# Designing a minibinder against Skp

The target is the outer membrane chaperone Skp from Nitrospirota.

Target sequence: MERQVENRRHRLRQIGWLGMASVAAMTVLLSGCAGSVAKVDGKVGVINSQRLLNDTNAGKRAKDSLTGYSKNRQALMELEERELRRMEEDFVKQSSILSPAAKREREEQFRRRMQEYQQKAAELNREVQEKQKDVLEGFRDKIEMVVARVAKRLGLQVVIDKSKGGPTVYHEEGLDISSAVIEEFNREYP

Starting binder: YRKIIIKIFFSEFFELFRSMFEQAAQQEAISDFFGDDDDDYYIYLKRQRRILKIFLKFLIKILA

The two are predicted to dock like this:
Amino acid sequence: MERQVENRRHRLRQIGWLGMASVAAMTVLLSGCAGSVAKVDGKVGVINSQRLLNDTNAGKRAKDSLTGYSKNRQALMELEERELRRMEEDFVKQSSILSPAAKREREEQFRRRMQEYQQKAAELNREVQEKQKDVLEGFRDKIEMVVARVAKRLGLQVVIDKSKGGPTVYHEEGLDISSAVIEEFNREYP
Amino acid sequence: YRKIIIKIFFSEFFELFRSMFEQAAQQEAISDFFGDDDDDYYIYLKRQRRILKIFLKFLIKILA
């Protein structure tokens, strides 16, 4: 019942992103001993990819890049909003003294500007979505490489992303290697 | 003829409303991945409310 917010929030994009992480994790079955970790059969690791995004320097830079890009696009839409507001305010002030023909012209101008706003808003939103996709794919590629390196060092056979759409009902806290991945990530991508 | 103009404006109002729902759904998907502390989603919703208010004020003046 209280999962209704998460059910309504499940997004095809988020599921798709998490799905790719699972596939990559399953291909990291090689257990290499780097002199600090003994090989053990059946070892499983867990990561939280949202935590990796928030707590790595590269992830913070990715979020800052997206925030700056989104803010720039929102500023463009604010300009269009101001024009629409100005047209509305002018019409309200002047409508009692306008001829019927002048009123119709103002109505047509506002309608056209609102249509242009909607078209521009849709285009800018699409551009933000594509930018976010590109940035997250780049970050995910780096995650896959770093996770593979850490997993091999720890003798893990598989690493599961617990923020994936697949349910992780329970794991022991010792299986969570997010901190180790974050440290390695920050060392390689400062 | 006034009925035609009113019908056109209501059609554009529903299209604006539909567009707002599509954009909100897309923004929620991205916001979900970045976590719950993403203020950009809230800023987007506030702008959409302002645009709707501007449209309604203009429409009300046309009907008066």
């Amino acid at each position: 019942m209280e999962r209704q917010v998460e059910n309504r929030r499940h997004r095809l994009r988020q599921i798709g992103w998490l799905g790719m992480a699972s596939v990559a994790a399953m291909t990291v079955l090689l257990s290499g001993c780097a002199g600090s970790v003994a090989k053990v059969d059946g070892k499983v690791g867990v990561i939280n990819s949202q935590r990796l995004l928030n707590d790595t320097n590269a992830g913070k830079r990715a979020k800052d890049s997206l925030t700056g890009y989104s803010k720039n696009r929102q500023a463009l839409m604010e300009l269009e909003e101001r024009e629409l507001r100005r047209m509305e305010e002018d019409f309200v002030k002047q409508s009692s003294i306008l001829s019927p023909a002048a009123k119709r012209e103002r109505e047509e101008q506002f309608r056209r500007r609102m249509q242009e706003y909607q078209q521009k808003a849709a285009e800018l939103n699409r551009e933000v979505q594509e930018k976010q996709k590109d940035v997250l794919e780049g970050f995910r590629d780096k995650i896959e490489m770093v996770v593979a390196r850490v997993a091999k060092r720890l003798g893990l056979q598989v690493v599961i992303d617990k923020s994936k759409g697949g349910p992780t009902v329970y794991h022991e806290e010792g299986l969570d290697i997010s901190s180790a991945v974050i440290e390695e990530f920050n060392r390689e991508y400062p | 003829y006034r009925k035609i103009i009113i019908k056109i404006f209501f059609s554009e109002f529903f299209e604006l409303f539909r567009s707002m729902f599509e954009q909100a759904a897309q923004q929620e998907a991205i916001s979900d991945f970045f976590g719950d502390d993403d203020d950009d989603y809230y800023i987007y919703l506030k702008r959409q409310r302002r645009i709707l208010k501007i449209f309604l004020k203009f429409l009300i003046k046309i009907l008066a």

Every structure and binding outcome here is predicted by computation, not measured.

## Round 1: I8L and R47I

With I8L and R47I, predicted affinity holds steady. Binder L8 rests against target R111, as isoleucine does. In helix 2, I47 gives up arginine's hydrogen bonds to target Q74 but still touches Q74 and M77, so those bonds appear dispensable here. Neither replacement is kept.

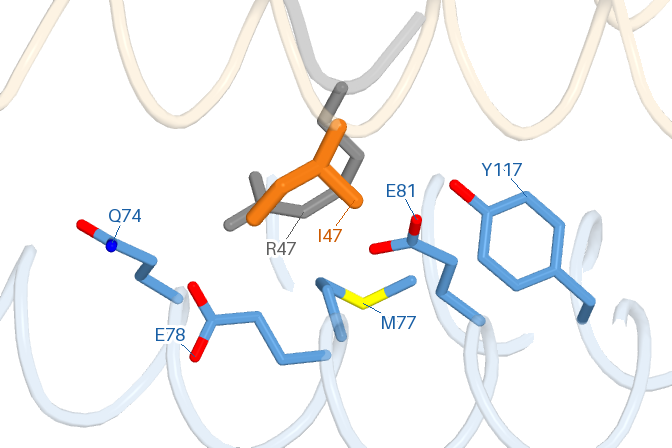
R47I near target Q74, M77 and E78, with the old side chain gray, the new one orange and target residues blue. Dashes in these pictures mark polar contacts in a single prediction; a bond that most other predictions lack is treated as absent in the text.

## Round 2: I5M and I30P

I5M and I30P together are expected to hurt badly, and the complex cannot be modelled reliably. In the starting binder, I5 grazes target E107 and I30 lies against Q132. Proline lacks the backbone NH a helix needs, making it the likelier culprit, though it is not tested alone. Both are dropped.

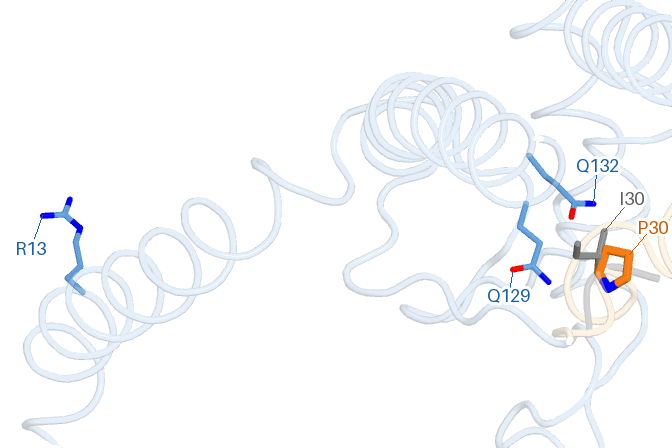
I30P with target R13, Q129 and Q132.

## Round 3: F58M

F58M makes no real difference to the modelled interaction. Methionine keeps the ring's contacts with target E88, F91 and F110, losing only E107. A flexible hydrophobic side chain apparently serves about as well, and F58 stays.

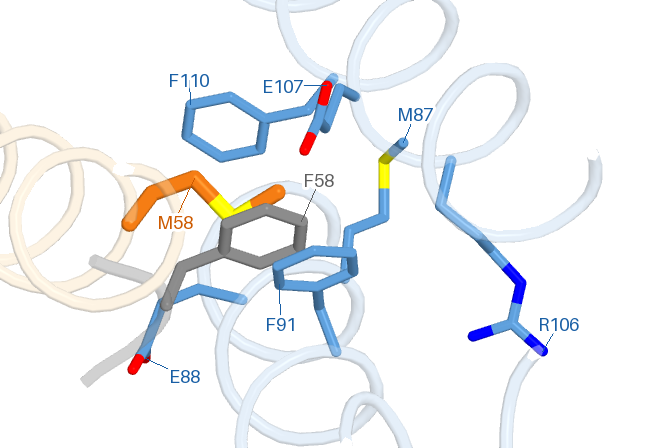
F58M among target E88, F91, E107 and F110.

## Round 4: I62A

I62A is expected to enhance affinity. Near the end of helix 2, isoleucine touches only target E107, whereas alanine also meets F91. The binder shifts, gaining hydrogen bonds from its Q23 to target N125 and its D40 to target S70. The smaller side chain may let the helix settle better. This becomes the best design so far.

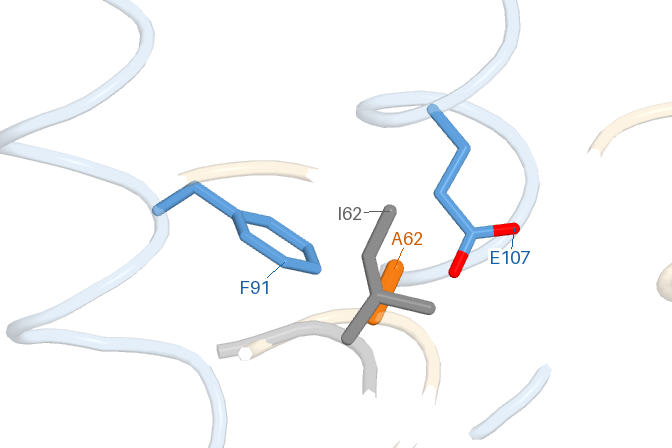
I62A beside target F91 and E107.

## Round 5: F9L and Q27M

The predicted effect of F9L with Q27M is neutral. Neither residue at binder position 9 makes steady contact in this comparison. M27 loses glutamine's hydrogen bond to target Q132 and only brushes N125. The binder moves, and its F55 reaches target F110, perhaps compensating. The pair is set aside.

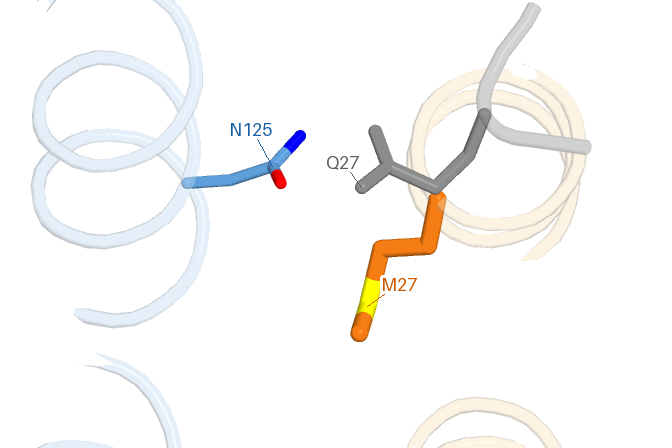
Q27M near target N125, with the old binder superimposed on the new pose.

## Round 6: E12I

Predicted affinity is essentially unchanged by E12I. Glutamate's hydrogen bond to target Q115 gives way to packing against R111, M114 and Q115, plus a backbone hydrogen bond to Q118. The binder's D40 loses its bond to target S70, so gains and losses may cancel. E12 remains.

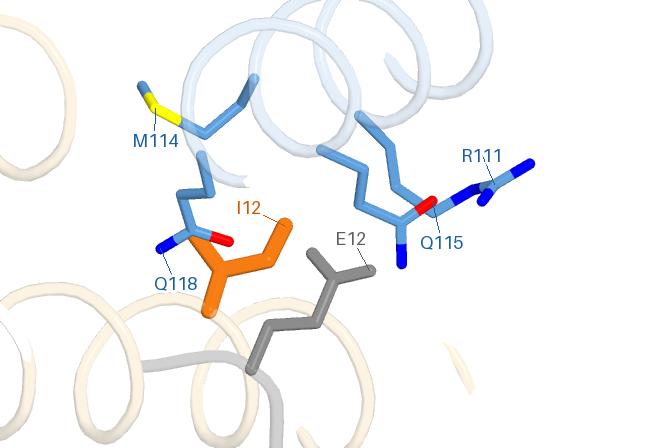
E12I with target R111, M114, Q115 and Q118.

## Round 7: F9L, F34L and D40L

With F9L, F34L and D40L, the modelled interaction gets stronger. The binder repositions, and its L9 now touches target R111. Position 34 leaves target L53 and L136 for K63 and T67, retaining L66 and adding a backbone hydrogen bond to K63. L40 trades aspartate's hydrogen bond to target S70 for packing along T67, S70 and K71.

Leucine plausibly suits the carbon-rich parts of these polar side chains. F9L is also in the neutral round 5, which hints that the other two matter more, but none is isolated. All three carry forward.

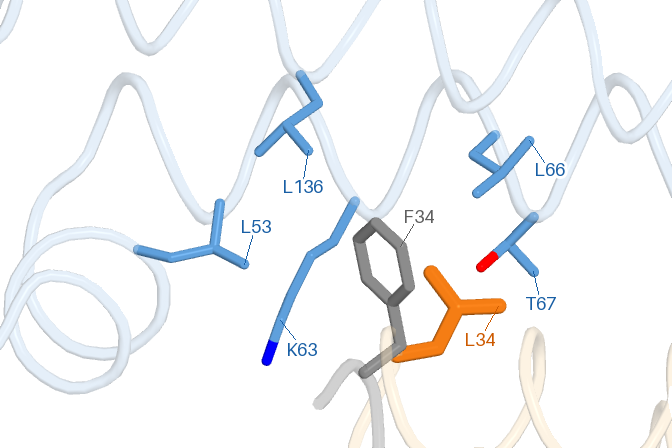
F34L among target L53, K63, L66, T67 and L136.

## Round 8: L16M, L40E and I51T

Predicted affinity falls with L16M, L40E and I51T. Binder M16 still lies on target Q118, but E40 loses T67 and T51 loses M114. Making two hydrophobic contact positions polar could explain the decline, although the blame cannot be divided. The set is discarded.

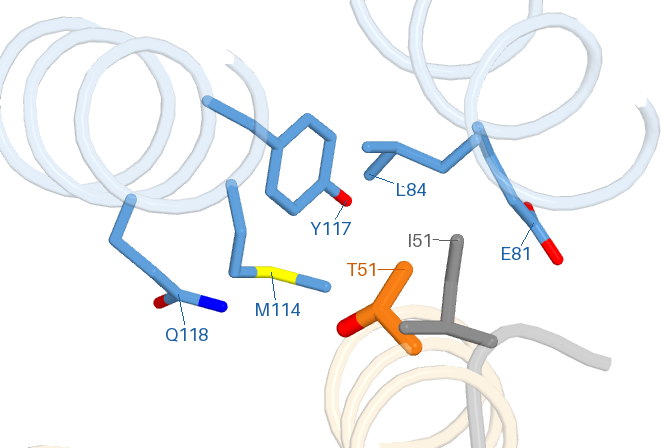
I51T near target E81, M114 and Y117.

## Round 9: Y1W and I30V

Y1W plus I30V is expected neither to help nor to hurt. Either aromatic at the binder's N-terminus only skims target R104. V30 keeps target V128 and adds L66, with no evident payoff. The best design so far is unchanged.

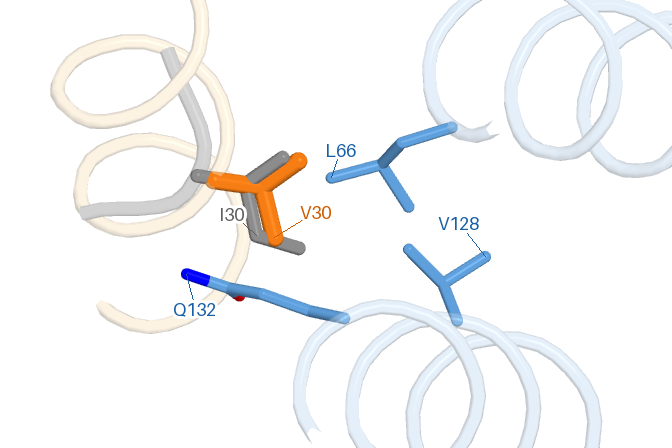
I30V with target L66, V128 and Q132.

## Round 10: R50E and A62V

For R50E with A62V, the predicted effect is negative. Binder R50 forms a salt bridge with target E81 while sitting near the like-charged R85. Glutamate reverses this, pairing with R85 but facing E81. V62 touches target F91 and E107, just as alanine does. The charge reversal may be a poor trade, or the added bulk may partly undo round 4. Neither is retained.

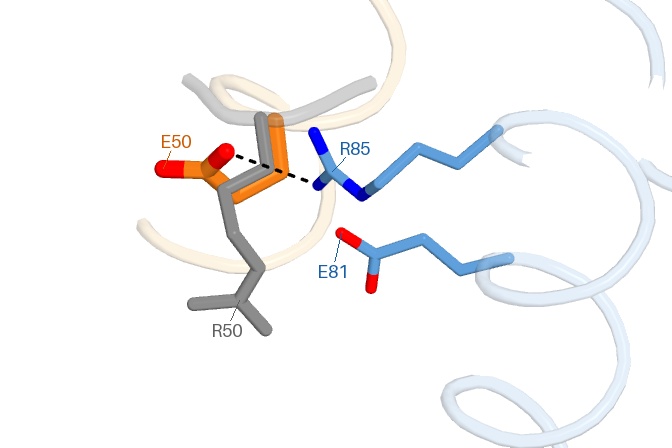
R50E beside target E81 and R85.

## Round 11: I51V

I51V leaves predicted affinity about level. Valine still reaches target E81, M114 and Y117. Threonine, similar in size, loses M114 in round 8, suggesting that hydrophobic character matters more here than length. I51 stays.

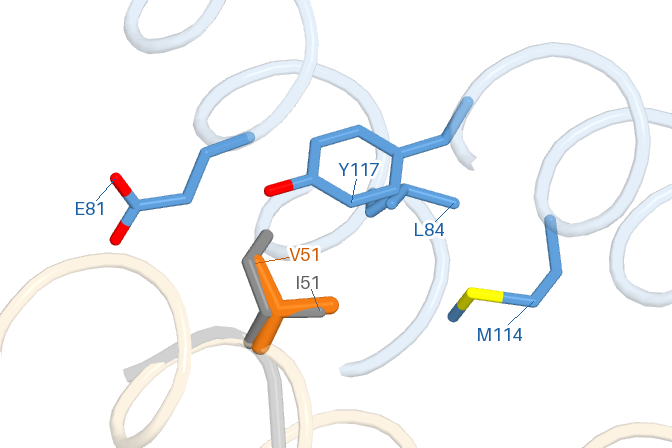
I51V against target E81, M114 and Y117.

## Round 12: E12D and L16N

The modelled interaction is about as strong with E12D and L16N as without them. The shorter D12 loses the salt bridge to target R111 and the hydrogen bond to Q115, while N16 adds a hydrogen bond to Q118. The binder slides, bringing its F10 and F13 onto target R111, which may offset the losses. The pair is not adopted.

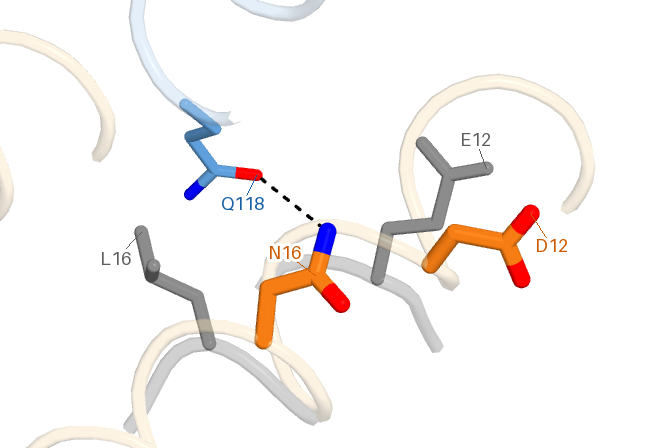
L16N and E12D with target Q118, the old binder overlaid on the new pose.

## Round 13: F33S, I54L and K57Y

Predicted affinity falls sharply with F33S, I54L and K57Y. Binder F33 nestles among target L53, L66, Q132 and L136, whereas serine hardly reaches L136. L54 keeps isoleucine's partners, target L84, R85, E88 and F110, but Y57 only grazes E88, which lysine lies against. The pose also shifts. Vacating the hydrophobic patch at position 33 is the most plausible cause, though not proven. All three are dropped.

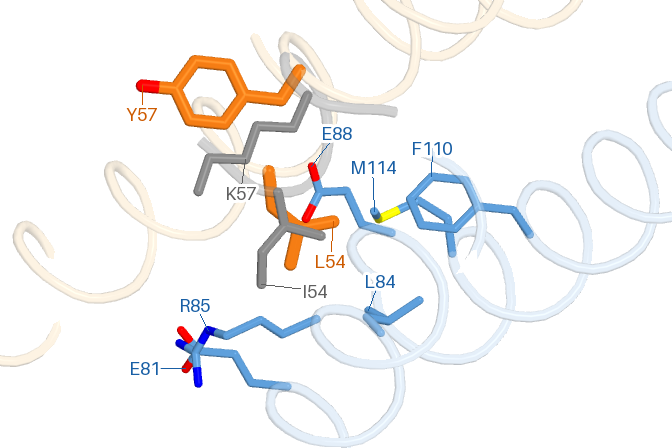
I54L and K57Y near target L84, R85, E88 and F110.

## Round 14: F55Y and F58R

F55Y and F58R are expected to reduce affinity greatly, with no dependable pose emerging. In the best design so far, binder F55 contacts target F110 and M114, and F58 contacts E88, F91, E107 and F110. Since methionine is tolerated at 58, the trouble probably lies in putting a charge or a hydroxyl against this hydrophobic surface. Both phenylalanines remain.

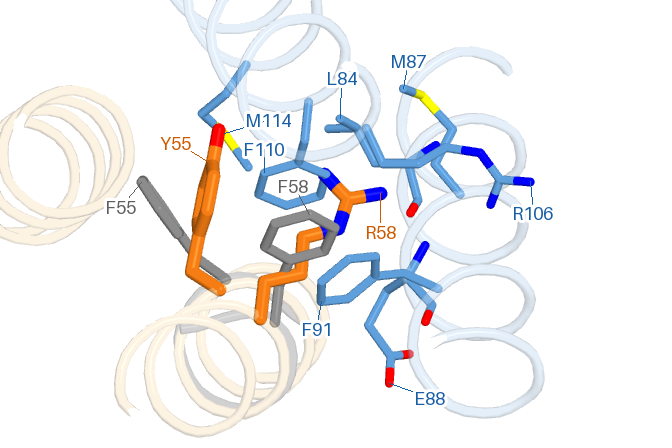
F58R and F55Y near target F91, F110 and M114, with the variant placed on the earlier design's pose.

## Round 15: E12Q and I30L

The predicted effect of E12Q with I30L is positive. Binder Q12 gives up the salt bridge to target R111, instead hydrogen bonding to its backbone and touching M114. L30 moves from target V128 to L66. Earlier variants reach M114 or L66 without benefit, so these contacts alone do not explain the gain. Both replacements are kept.

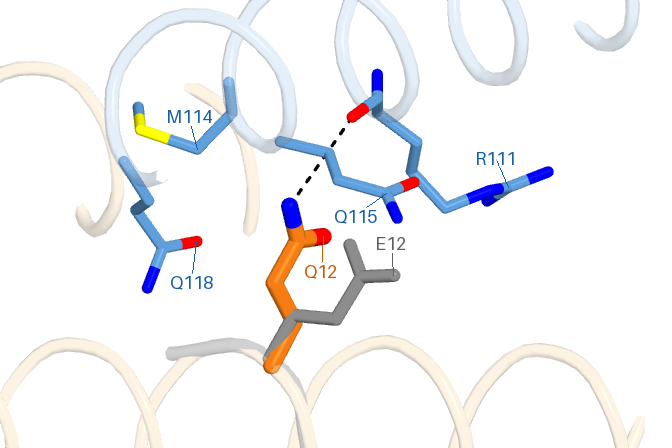
E12Q among target R111, M114, Q115 and Q118.

## Round 16: L16R, Q26W and L34W

The modelled interaction gets much weaker with L16R, Q26W and L34W. Binder R16 stays on target Q118, but W26 loses glutamine's hydrogen bonds to N125 and Q129. W34 spreads across target L53, K63, L66, Q132 and L136, yet forfeits the backbone bond to K63. The binder shifts, and its Q12 and L30 lose their new contacts, so the bulky rings may be displacing helix 1. None carries forward.

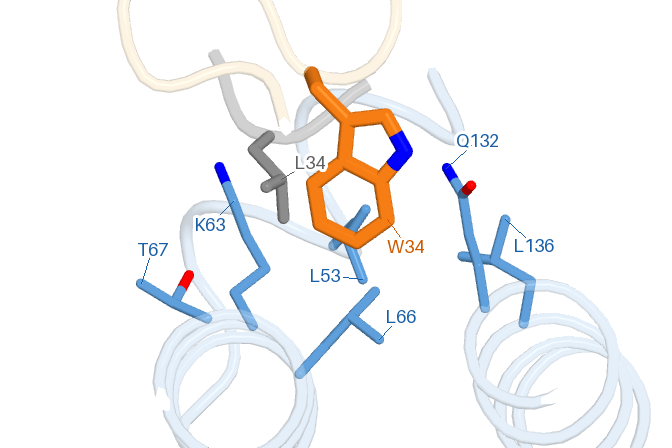
L34W with target L53, K63, L66, Q132 and L136.

## Round 17: I8K and Q26S

Predicted affinity rises with I8K and Q26S. Binder K8 lies against target R111 as isoleucine does, despite the like charge. S26 keeps a hydrogen bond to target N125 and still touches Q129, though without bonding to it. Binder Q12, L16 and Q23 gain packing on target Q115, M114 and N125, respectively. The small serine may seat helix 1 better, but credit belongs to the pair, and both are kept.

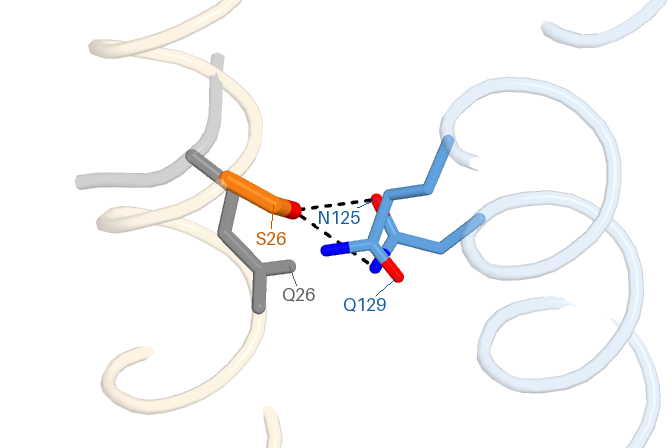
Q26S beside target N125 and Q129.

## The final design

Round 17 gives the best design overall, carrying I8K, F9L, E12Q, Q26S, I30L, F34L, D40L and I62A. It is predicted to bind far better than the start, with a confidently modelled interface.

Final binder: YRKIIIKKLFSQFFELFRSMFEQAASQEALSDFLGDDDDLYYIYLKRQRRILKIFLKFLIKALA

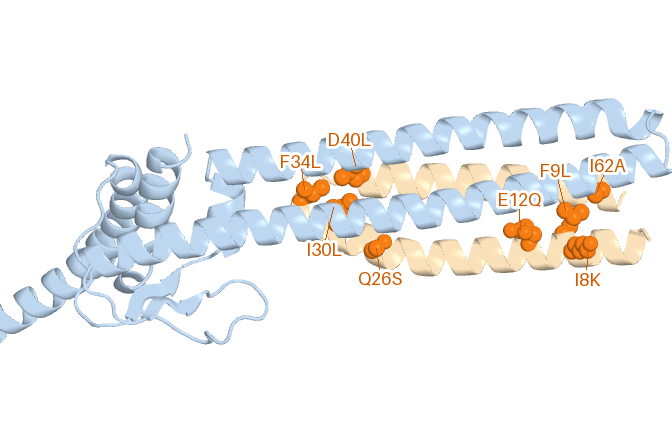
The final complex, with the target pale blue, the binder pale orange and the changed side chains as orange spheres.

## What Skp wants from a binder

The predictions favor two hydrophobic anchors. Binder L30, F33 and L34 cover the patch around target L53, L66 and L136, with L40 nearby on T67, S70 and K71. Binder I51, I54, F55 and F58 cover target L84, F91, F110, M114 and Y117. Valine at 51 and methionine at 58 are tolerated, and a small alanine is preferred at 62.

Along helix 1, the models favor neutral polar residues at 12 and 26, facing target R111 to Q118 and N125 to Q129. On helix 2, binder R50 pairs with target E81.

The predictions argue against polar or charged replacements at 33, 40, 51, 55 and 58, proline at 30, tryptophan at 26 or 34, and charge reversal at 50. Each of these warnings comes from combined replacements, so the individual culprits remain inferences.